The binder covered an exposed strand of the target, the loop leading into it, and a neighbouring patch of helices with hydrophobic side chains and polar edges. The target was a DUF4351 domain-containing protein from Cyanophyceae, possibly just one domain of it.

Target sequence: MSGVYFLPDGLRAAVVAINQLPVTPETLWFRLLGRGKVQRQAVEELVALPAEDLIRRNVLEIIYRWRISVMAQPELTQDERELIMNLTQAYEEARAQAVQEGVEQGVQLGQRQVVENLLRVRFGSVDEELSRVVDGLLLLSPEEFTPLCLQLSREELLARFAH

Starting design, a 65-residue minibinder: SDVYYVILMRPPDSKAEASRALARYFRRRGIRVRRRGNVLELGDLVLVPMQLLPTPFAFPIRRRQ

Predicted structure:
């Protein structure tokens, strides 16, 4: 495996170059021990896994138990403190970003569905011409496109938005 | 920027045992190692034991300042 270099003879040990590891589920735990972009990307992968995913649950349990064990020590090393701080910051940042992206995508999909349904109710179907009108209407805020969807004729909508 | 660890795949019982085992390994291979508590100094490199769970023990590799 790239990034893992086994020490010969006697001691079962390896040098792990975190930045050289392949991006696979098998290396996720080691990549969390990294820094900077590698660590942030590993945390983003972890957060993106479904809540029921076995790897996600195992890794989160390992992190949780590790923090308890390390915090029980009489003193923490600087490396231990830095890793705790960096993982916490990276996890919180990745989680907040994922939540914000999901909210934005959901709002955009919901608005498209509303506009399409309004036009379908008024005009029977959304054909290719009206589909281009939908794209144009979605550049406006809901406060702007709602009166237009309810009040303009098909011909007026096409003239204004279907270019 | 690059991050390196020495990872022991068979966990010893403590940071002290991990440090001793790794120091002994390097010394048998002719590498000069100085111990400061559980920290290993190898020329310009510093290996600091870190307990990881479930296992193994890991030693982040640092440059001496």
């Amino acid at each position: 495996m790239s990034g893992v270099y086994f020490l010969p003879d006697g001691l079962r040990a390896a040098v792990v170059a975190i930045n050289q590891l392949p991006v696979t589920p098998e290396t996720l735990w080691f990549r969390l021990l990294g820094r900077g972009k590698v660590q942030r990307q590993a945390v983003e992968e972890l957060v993106a896994l479904p809540a029921e995913d076995l790897i996600r649950r195992n890794v989160l349990e390992i992190i949780y138990r590790w923090r308890i064990s390390v915090m029980a020590q009489p003193e923490l090393t600087q490396d231990e403190r830095e890793l705790i701080m960096n993982l916490t910051q990276a996890y919180e940042e990745a989680r907040a970003q994922a939540v914000q992206e999901g909210v934005e995508q959901g709002v955009q999909l919901g608005q498209r569905q509303v506009v399409e349904n309004l036009l379908r109710v008024r005009f029977g179907s959304v054909d290719e011409e009206l589909s281009r009108v939908v794209d144009g209407l979605l550049l406006l805020s809901p406060e702007e496109f709602t009166p237009l969807c309810l009040q303009l004729s098909r011909e007026e909508l096409l003239a204004r938005f279907a270019h | 920027s690059d991050v390196y660890y020495v990872i022991l795949m068979r966990p010893p019982d403590s940071k002290a045992e991990a440090s001793r085992a790794l120091a002994r390994y390097f010394r048998r291979r002719g590498i000069r190692v100085r111990r400061r508590g559980n920290v290993l100094e190898l020329g310009d490199l510093v290996l600091v034991p870190m307990q990881l769970l479930p296992t193994p023990f890991a030693f982040p590799i640092r440059r001496r300042q």

The binder's first strand paired with the target's backbone at Ala14, Val16 and Ile18, while binder loop residues 50 to 54 lay against the helices around the target's Trp66. All structures and outcomes here were predicted by computer, and none was tested experimentally. Each round mutated the reference, meaning the best design so far, which at first was the starting design.

## Round 1

In Y4T+V48L+T55W, the binder's strand residue Tyr4 had rested on the target's Ala17 and Val48 on its Thr77, while loop residue Thr55 had no steady partner. The variant scored below the reference. Trp55 reached the target's Trp29 and Phe30, but Leu48 left Thr77, and the binder's Val3 lost its backbone hydrogen bond to the target's Asn19. The added aromatic packing apparently did not offset the other changes.

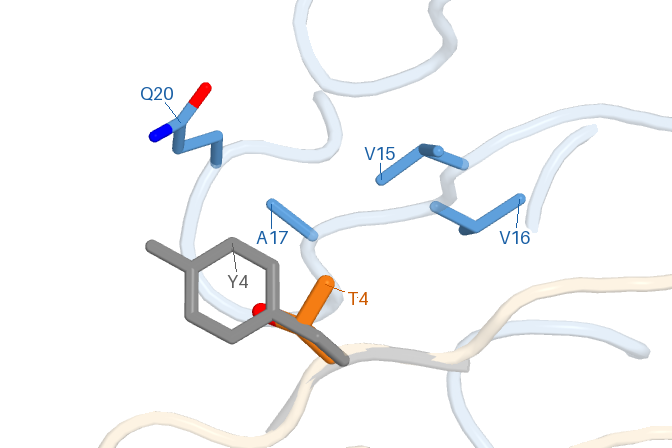
Y4T near the target's Val15, Val16, Ala17 and Gln20, with the old side chain gray, the new one orange and target residues blue. Throughout, dashed lines are the polar contacts of just the one model drawn; the text follows the consensus of the predictions, so the two can differ.

## Round 2

Y5F+Y25I replaced two binder tyrosines. Tyr5, on the first strand, had touched the target's Ile18 and Leu33 and hydrogen-bonded to the Leu33 backbone. Helical Tyr25 had touched the target's Leu7 and Leu11 and bonded to its Pro8 backbone. The predicted effect was strongly negative, and the binder could not be placed reliably. Neither replacement can donate a side-chain hydrogen bond, so two anchors may have gone at once.

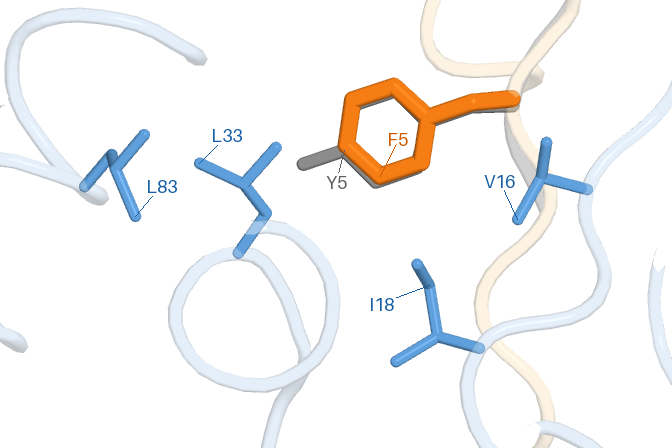
Y5F beside the target's Val16, Ile18, Leu33 and Leu83.

## Round 3

D2L+Y5F paired the same tyrosine mutation with one at the binder's Asp2, which had lain against the target's Asn19. This design was predicted to bind much worse. Leu2 and Phe5 kept the old packing, but the hydrogen bond to the target's Leu33 vanished, as did Val3's to Asn19. The missing hydroxyl was a plausible cause, though Leu2 may have contributed.

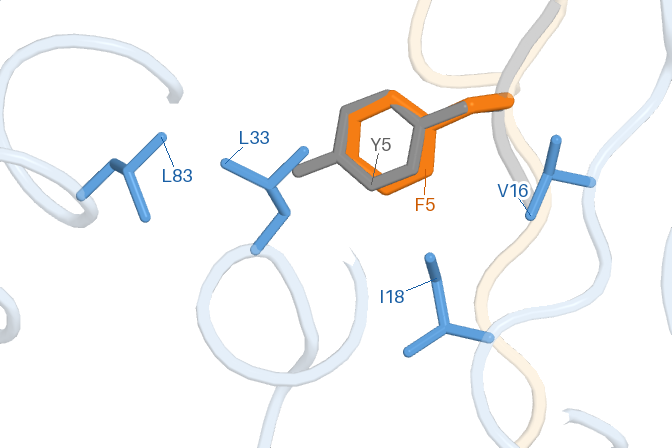
Y5F among the target's Val16, Ile18, Leu33 and Leu83.

## Round 4

R10G+L53Y altered two binder loops, where Arg10 had grazed the target's Arg12 and Leu53 had rested on its Arg65 and Trp66. The predicted effect was positive, and this became the reference. Tyr53 kept both contacts and added a hydrogen bond to Arg65, suiting a site that is both aromatic and polar. Gly10 removed a positive charge near Arg12, so either mutation could have helped.

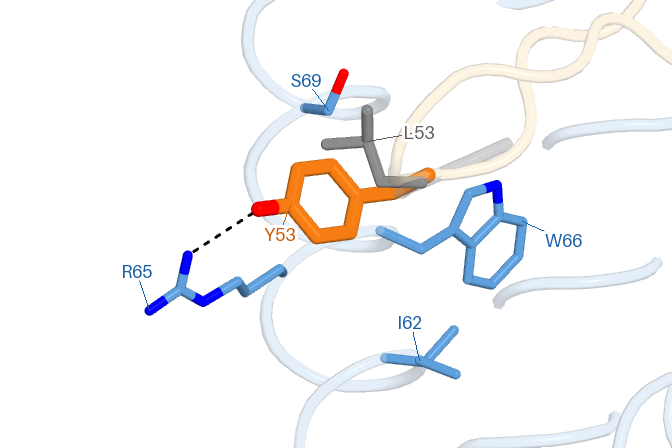
L53Y with the target's Ile62, Arg65, Trp66 and Ser69.

## Round 5

Before V6I+K15H+Y53M, the binder's Val6 had brushed the target's strand, helical Lys15 had made a hydrogen bond to its Gln73 and a salt bridge to its Glu80, and Tyr53 had engaged Arg65 and Trp66. A weaker binder was expected. Ile6 remained peripheral, His15 found no steady partner, and Met53 touched only the target's Ile62. The lost polar links and ring packing probably mattered.

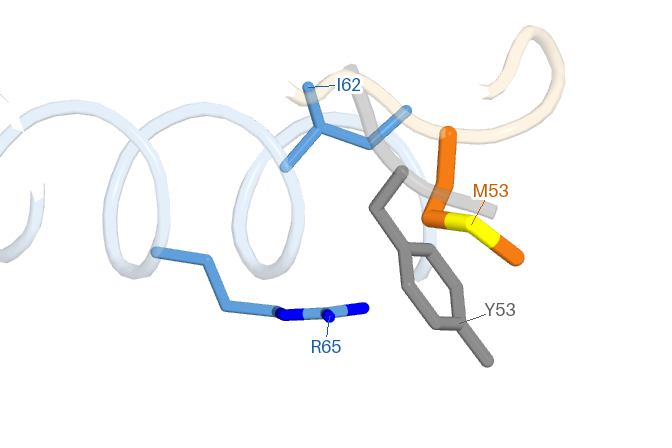
Y53M near the target's Ile62 and Arg65, with the old binder laid onto the new pose.

## Round 6

Y4E+Y5F+M9F changed the binder's Tyr4, on the target's Ala17, Tyr5, on its Ile18 and Leu33, and Met9, a loop residue against its Arg12. The result scored far below the reference. Glu4 stayed on Ala17, and Phe9 spread onto the target's Phe6, Ala13 and Ala14. Phe5 again lacked the bond to Leu33, and Val3's bond to Asn19 broke, losses that may have outweighed the extra packing.

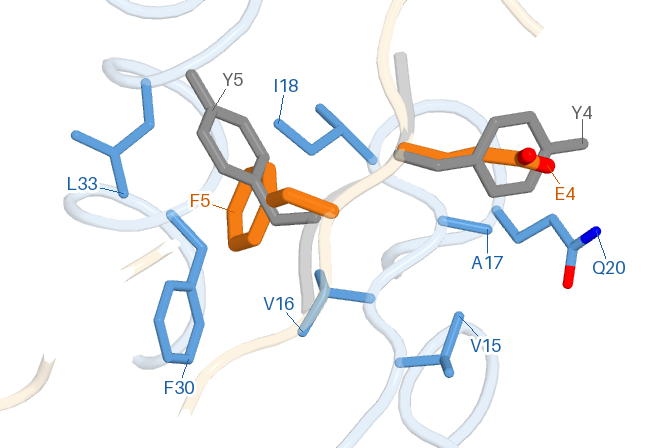
Y5F and Y4E along the target's Val15 to Ile18, with its Phe30 and Leu33.

## Round 7

Y5S+V48L took the binder's Tyr5 ring from the target's Ile18 and Leu33 and enlarged Val48, which had touched Thr77. Predicted binding was much worse, with no dependable placement. Serine has a hydroxyl but is probably too short to fill this site or reach the Leu33 backbone. Leu48 had also featured in an earlier setback.

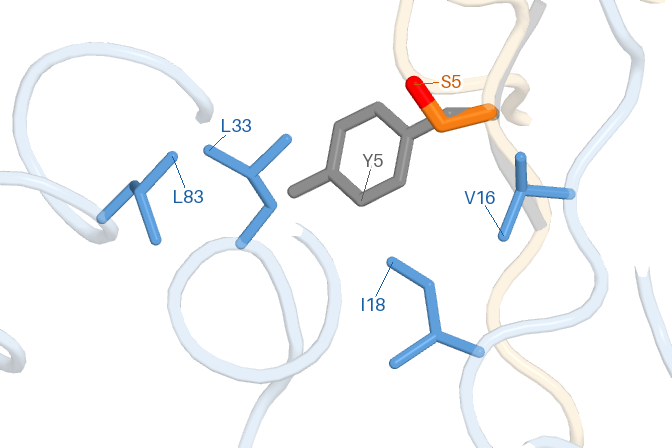
Y5S facing the target's Val16, Ile18, Leu33 and Leu83.

## Round 8

A21I+V48L+P49L enlarged three binder residues. Helical Ala21 had skimmed the target's Leu11, Val48 had rested on its Thr77, and Pro49 had lightly touched Thr77 and Glu80. The variant fell far below the reference, and its position on the target was uncertain. Crowding or a reshaped loop was possible, but there were no reliable contacts to judge by.

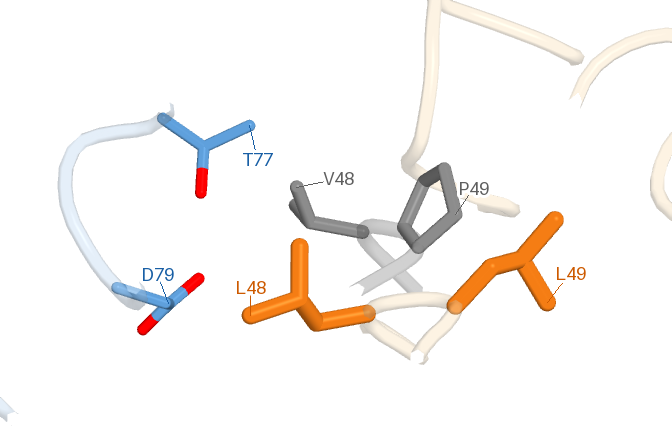
V48L and P49L near the target's Thr77 and Asp79, with the variant laid onto the earlier design's pose.

## Round 9

Y5W+M50F put larger aromatics at the binder's Tyr5, on the target's Ile18 and Leu33, and loop residue Met50, on its Glu80 and Leu83. The predicted effect was negative. Trp5 kept the hydrogen bond to Leu33 and reached Leu83, while Phe50 added the target's Trp66 and Asp79. However, Val3's bond to Asn19 and a salt bridge from the binder's Arg62 to the target's Glu82 were lost, suggesting that the bulk shifted the fit.

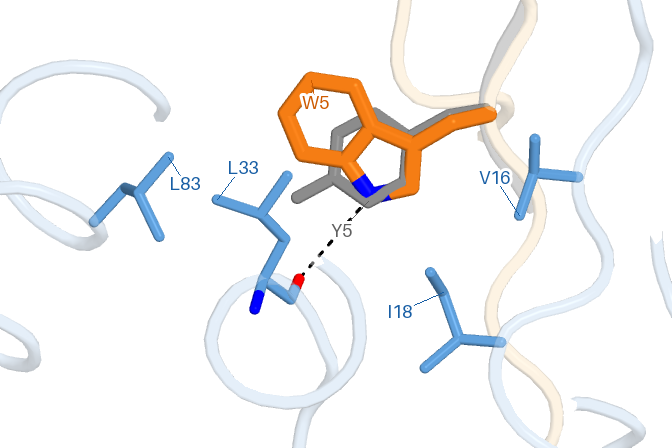
Y5W with the target's Val16, Ile18, Leu33 and Leu83.

## Round 10

V3L+V6L+Y25L introduced three leucines. The binder's Val3 had touched the target's Ile18, Gly34 and Arg35, Val6 had grazed its Ala14 and Val15, and Tyr25 had gripped its Leu7 to Leu11 loop. A much weaker binder was predicted. Leu3 kept its packing but lost the Asn19 bond, and Leu6 settled on Val15. Leu25 only brushed Leu7, so the loop had probably lost an important support.

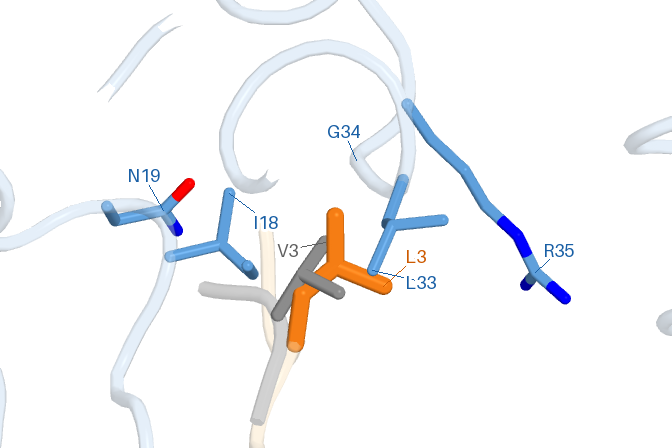
V3L beside the target's Ile18, Asn19, Leu33, Gly34 and Arg35.

## Round 11

In M9Y+V48A+Q51P, the binder's Met9 had lain on the target's Arg12, Val48 on its Thr77, and loop residue Gln51 had bonded through its backbone to Trp66. The design scored above the reference and replaced it. Tyr9 added the target's Phe6 and Ala13, and Pro51 kept its bond while nestling against Ser69, Val70 and Gln73. Ala48 lost contact, and the binder's Lys15 gave up its salt bridge to Glu80. Broader packing may have outweighed these losses, though no mutation was tested alone.

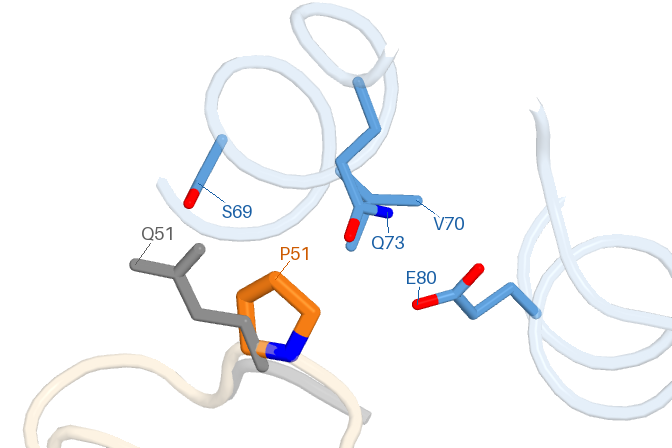
Q51P with the target's Ser69, Val70, Gln73 and Glu80.

## Round 12

L8M+P11D changed the binder's Leu8, on the target's Ala13, and Pro11, a loop residue without steady contact. The predicted effect was about neutral, and the reference stayed. Met8 lay on the target's Leu11 instead, and Asp11 remained free. The binder's Gly10 gained a backbone hydrogen bond with the target's Arg12, without evident benefit.

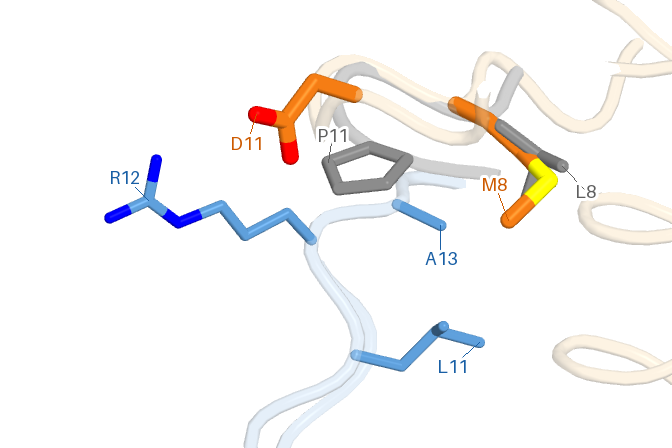
L8M and P11D near the target's Leu11, Arg12 and Ala13.

## Round 13

L8M+P11D+T55D repeated that pair and also replaced the binder's Thr55, which had no steady partner. It was predicted to bind better and became the reference. The previous round's changes recurred, so the comparison pointed to T55D, at least alongside the other two mutations. Yet Asp55 only grazed the target's Phe30, and the contacts did not explain the gain.

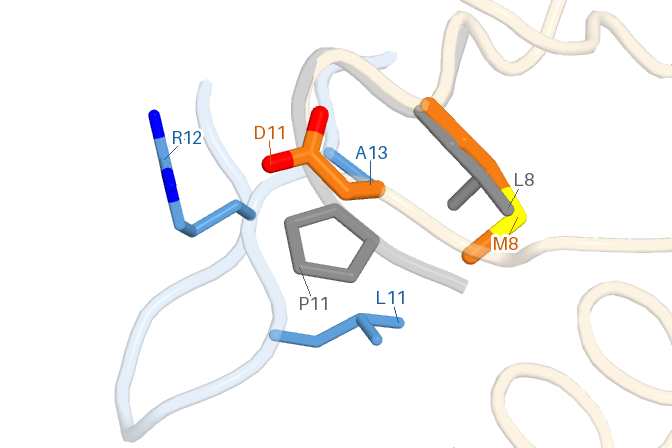
L8M and P11D beside the target's Leu11, Arg12 and Ala13.

## Round 14

I7T+K15M+P51F altered the binder's strand residue Ile7, on the target's Val16 and Phe30, Lys15, bonded to its Gln73, and Pro51, against Ser69, Val70 and Gln73. The predicted effect was heavily negative, leaving no trustworthy binding geometry. Threonine is smaller and more polar than isoleucine, methionine cannot replace lysine's hydrogen bond, and phenylalanine might crowd the helix. Any of these could have been responsible.

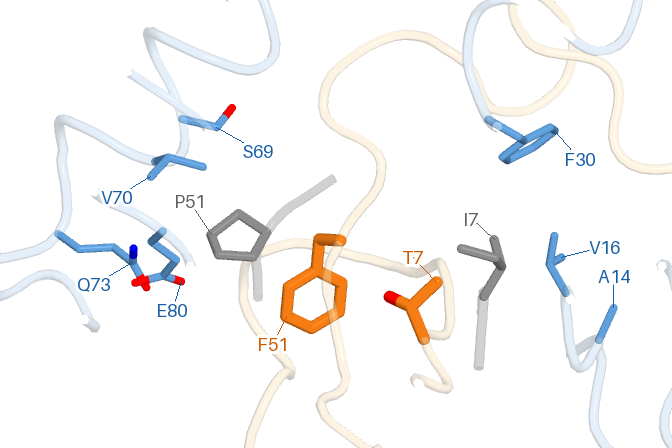
P51F and I7T near the target's Val16, Phe30, Ser69, Val70 and Gln73, with the variant laid onto the earlier design's pose.

## Round 15

Y5W+Y9K replaced the binder's Tyr5, on the target's Ile18 and Leu33, and Tyr9, on its Phe6, Arg12 and Ala13. The variant was expected to be a far weaker binder. Trp5 again kept the Leu33 bond and reached Leu83, while Val3's bond to Asn19 broke. Lys9 touched only Arg12, so lost ring packing and adjacent positive charges may have added to the cost.

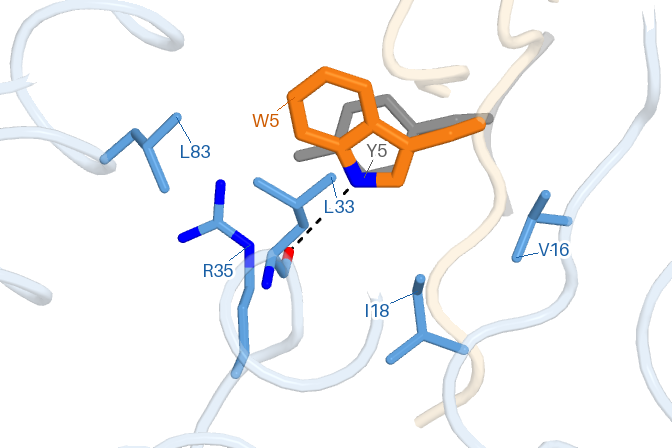
Y5W among the target's Val16, Ile18, Leu33, Arg35 and Leu83.

## Round 16

With S1N+Y4M+M8Y, the affected binder residues were Ser1, which had skimmed the target's Asn19, Tyr4, on its Ala17, and Met8, on its Leu11. The design scored well below the reference, by a large margin. Met4 and Tyr8 kept those partners, and Asn1 bonded to Asn19 through its backbone. Elsewhere the binder's Val3 and Tyr25 lost their bonds to the target's Asn19 and Pro8, hinting at a shifted strand.

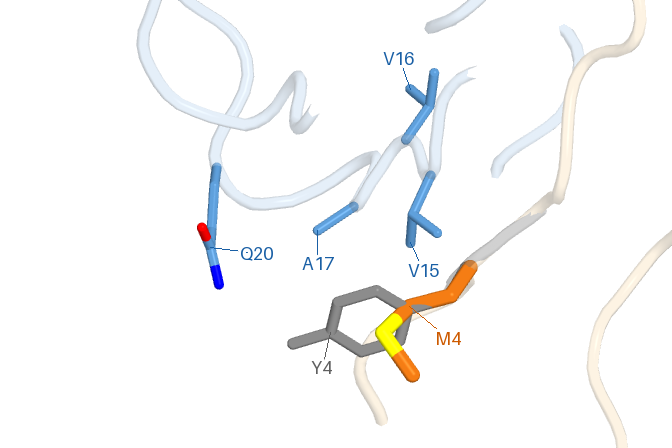
Y4M near the target's Val15, Val16, Ala17 and Gln20.

## Round 17

I7T+L22F+L52E changed the binder's Ile7, on the target's Val16 and Phe30, helical Leu22, which had brushed its Leu7 and Leu11, and loop residue Leu52, on its Leu33. Binding was predicted to be far worse, and no convincing arrangement emerged. Placing polar Thr7 and charged Glu52 against hydrophobic surface was a likely cause, although Phe22 could not be excluded.

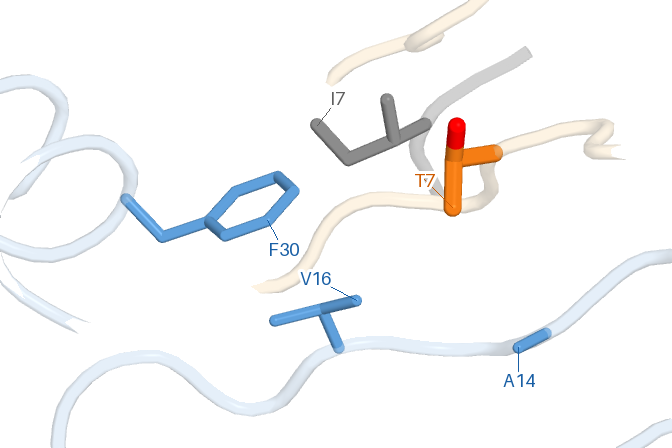
I7T with the target's Ala14, Val16 and Phe30.

## Round 18

K15L+Y25W replaced the binder's Lys15, bonded to the target's Gln73, and Tyr25, which had covered its Leu7, Pro8 and Leu11. The predicted effect was sharply negative. Trp25 preserved that packing and the bond to Pro8, whereas Leu15 had no steady contact. The loss of lysine's link was the more visible suspect, but Val3 also let go of Asn19, and the larger ring may have played a part.

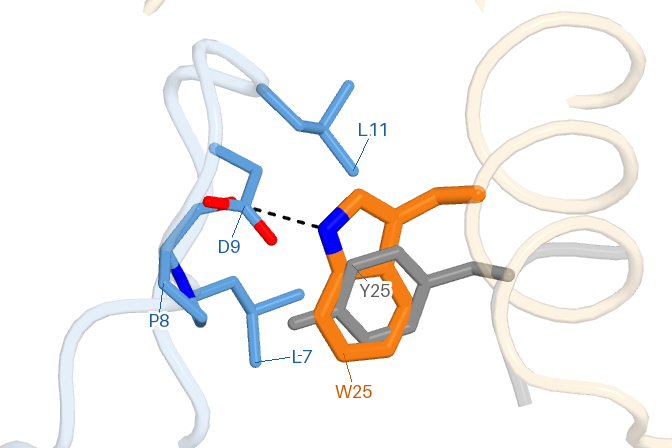
Y25W against the target's Leu7, Pro8, Asp9 and Leu11.

## Round 19

V3T+P51Q changed the binder's Val3, on the target's Ile18, Gly34 and Arg35, and Pro51, on its Ser69, Val70 and Gln73. The variant scored about level with the reference, which was kept. Thr3, branched like valine, held both backbone bonds but lost Arg35. Gln51 traded some packing for hydrogen bonds to Ser69 and Glu80, and Lys15 regained its salt bridge. These exchanges seemed to balance.

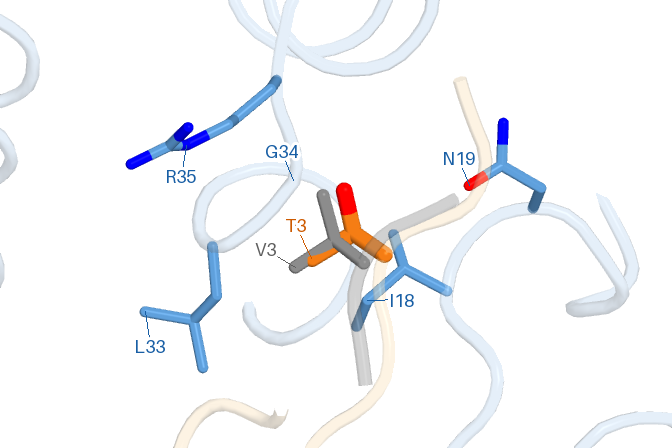
V3T with the target's Ile18, Asn19, Leu33, Gly34 and Arg35.

## What the predictions favor

The best design came from round 13 and carried L8M+M9Y+R10G+P11D+V48A+Q51P+L53Y+T55D. It scored far above the starting design, with a confidently predicted interface.

Final sequence: SDVYYVIMYGDPDSKAEASRALARYFRRRGIRVRRRGNVLELGDLVLAPMPLYPDPFAFPIRRRQ

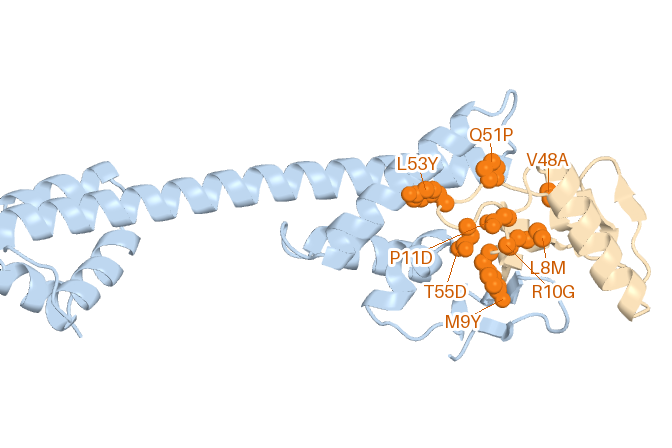
The final complex, with the target pale blue, the binder pale orange and side chains that differ from the start as orange spheres.

Because mutations came in groups, most preferences are inferences. The predictions favor a binder strand paired with the target from Arg12 to Ile18. Binder position 5 suits tyrosine, which combines packing on the target's Ile18 and Leu33 with a hydrogen bond to the Leu33 backbone. Every variant with phenylalanine, serine or tryptophan there scored lower. Position 7 suits a hydrophobic side chain against the target's Val16 and Phe30, and position 3 a small branched one. Losing position 3's backbone bond to the target's Asn19 consistently accompanied lower scores.

Around that strand, the favored binder residues are tyrosines at 9 and 25 on the target's N-terminal segment, lysine at 15 reaching its Gln73, leucine at 52 on its Leu33, and tyrosine at 53 on its Arg65 and Trp66. Position 51 appears to accept proline or glutamine, and aspartate at 55 is favored for unclear reasons. The predictions argue against polar residues at binder positions 7 and 52, leucine at 48, and added bulk that gains packing at the expense of existing hydrogen bonds.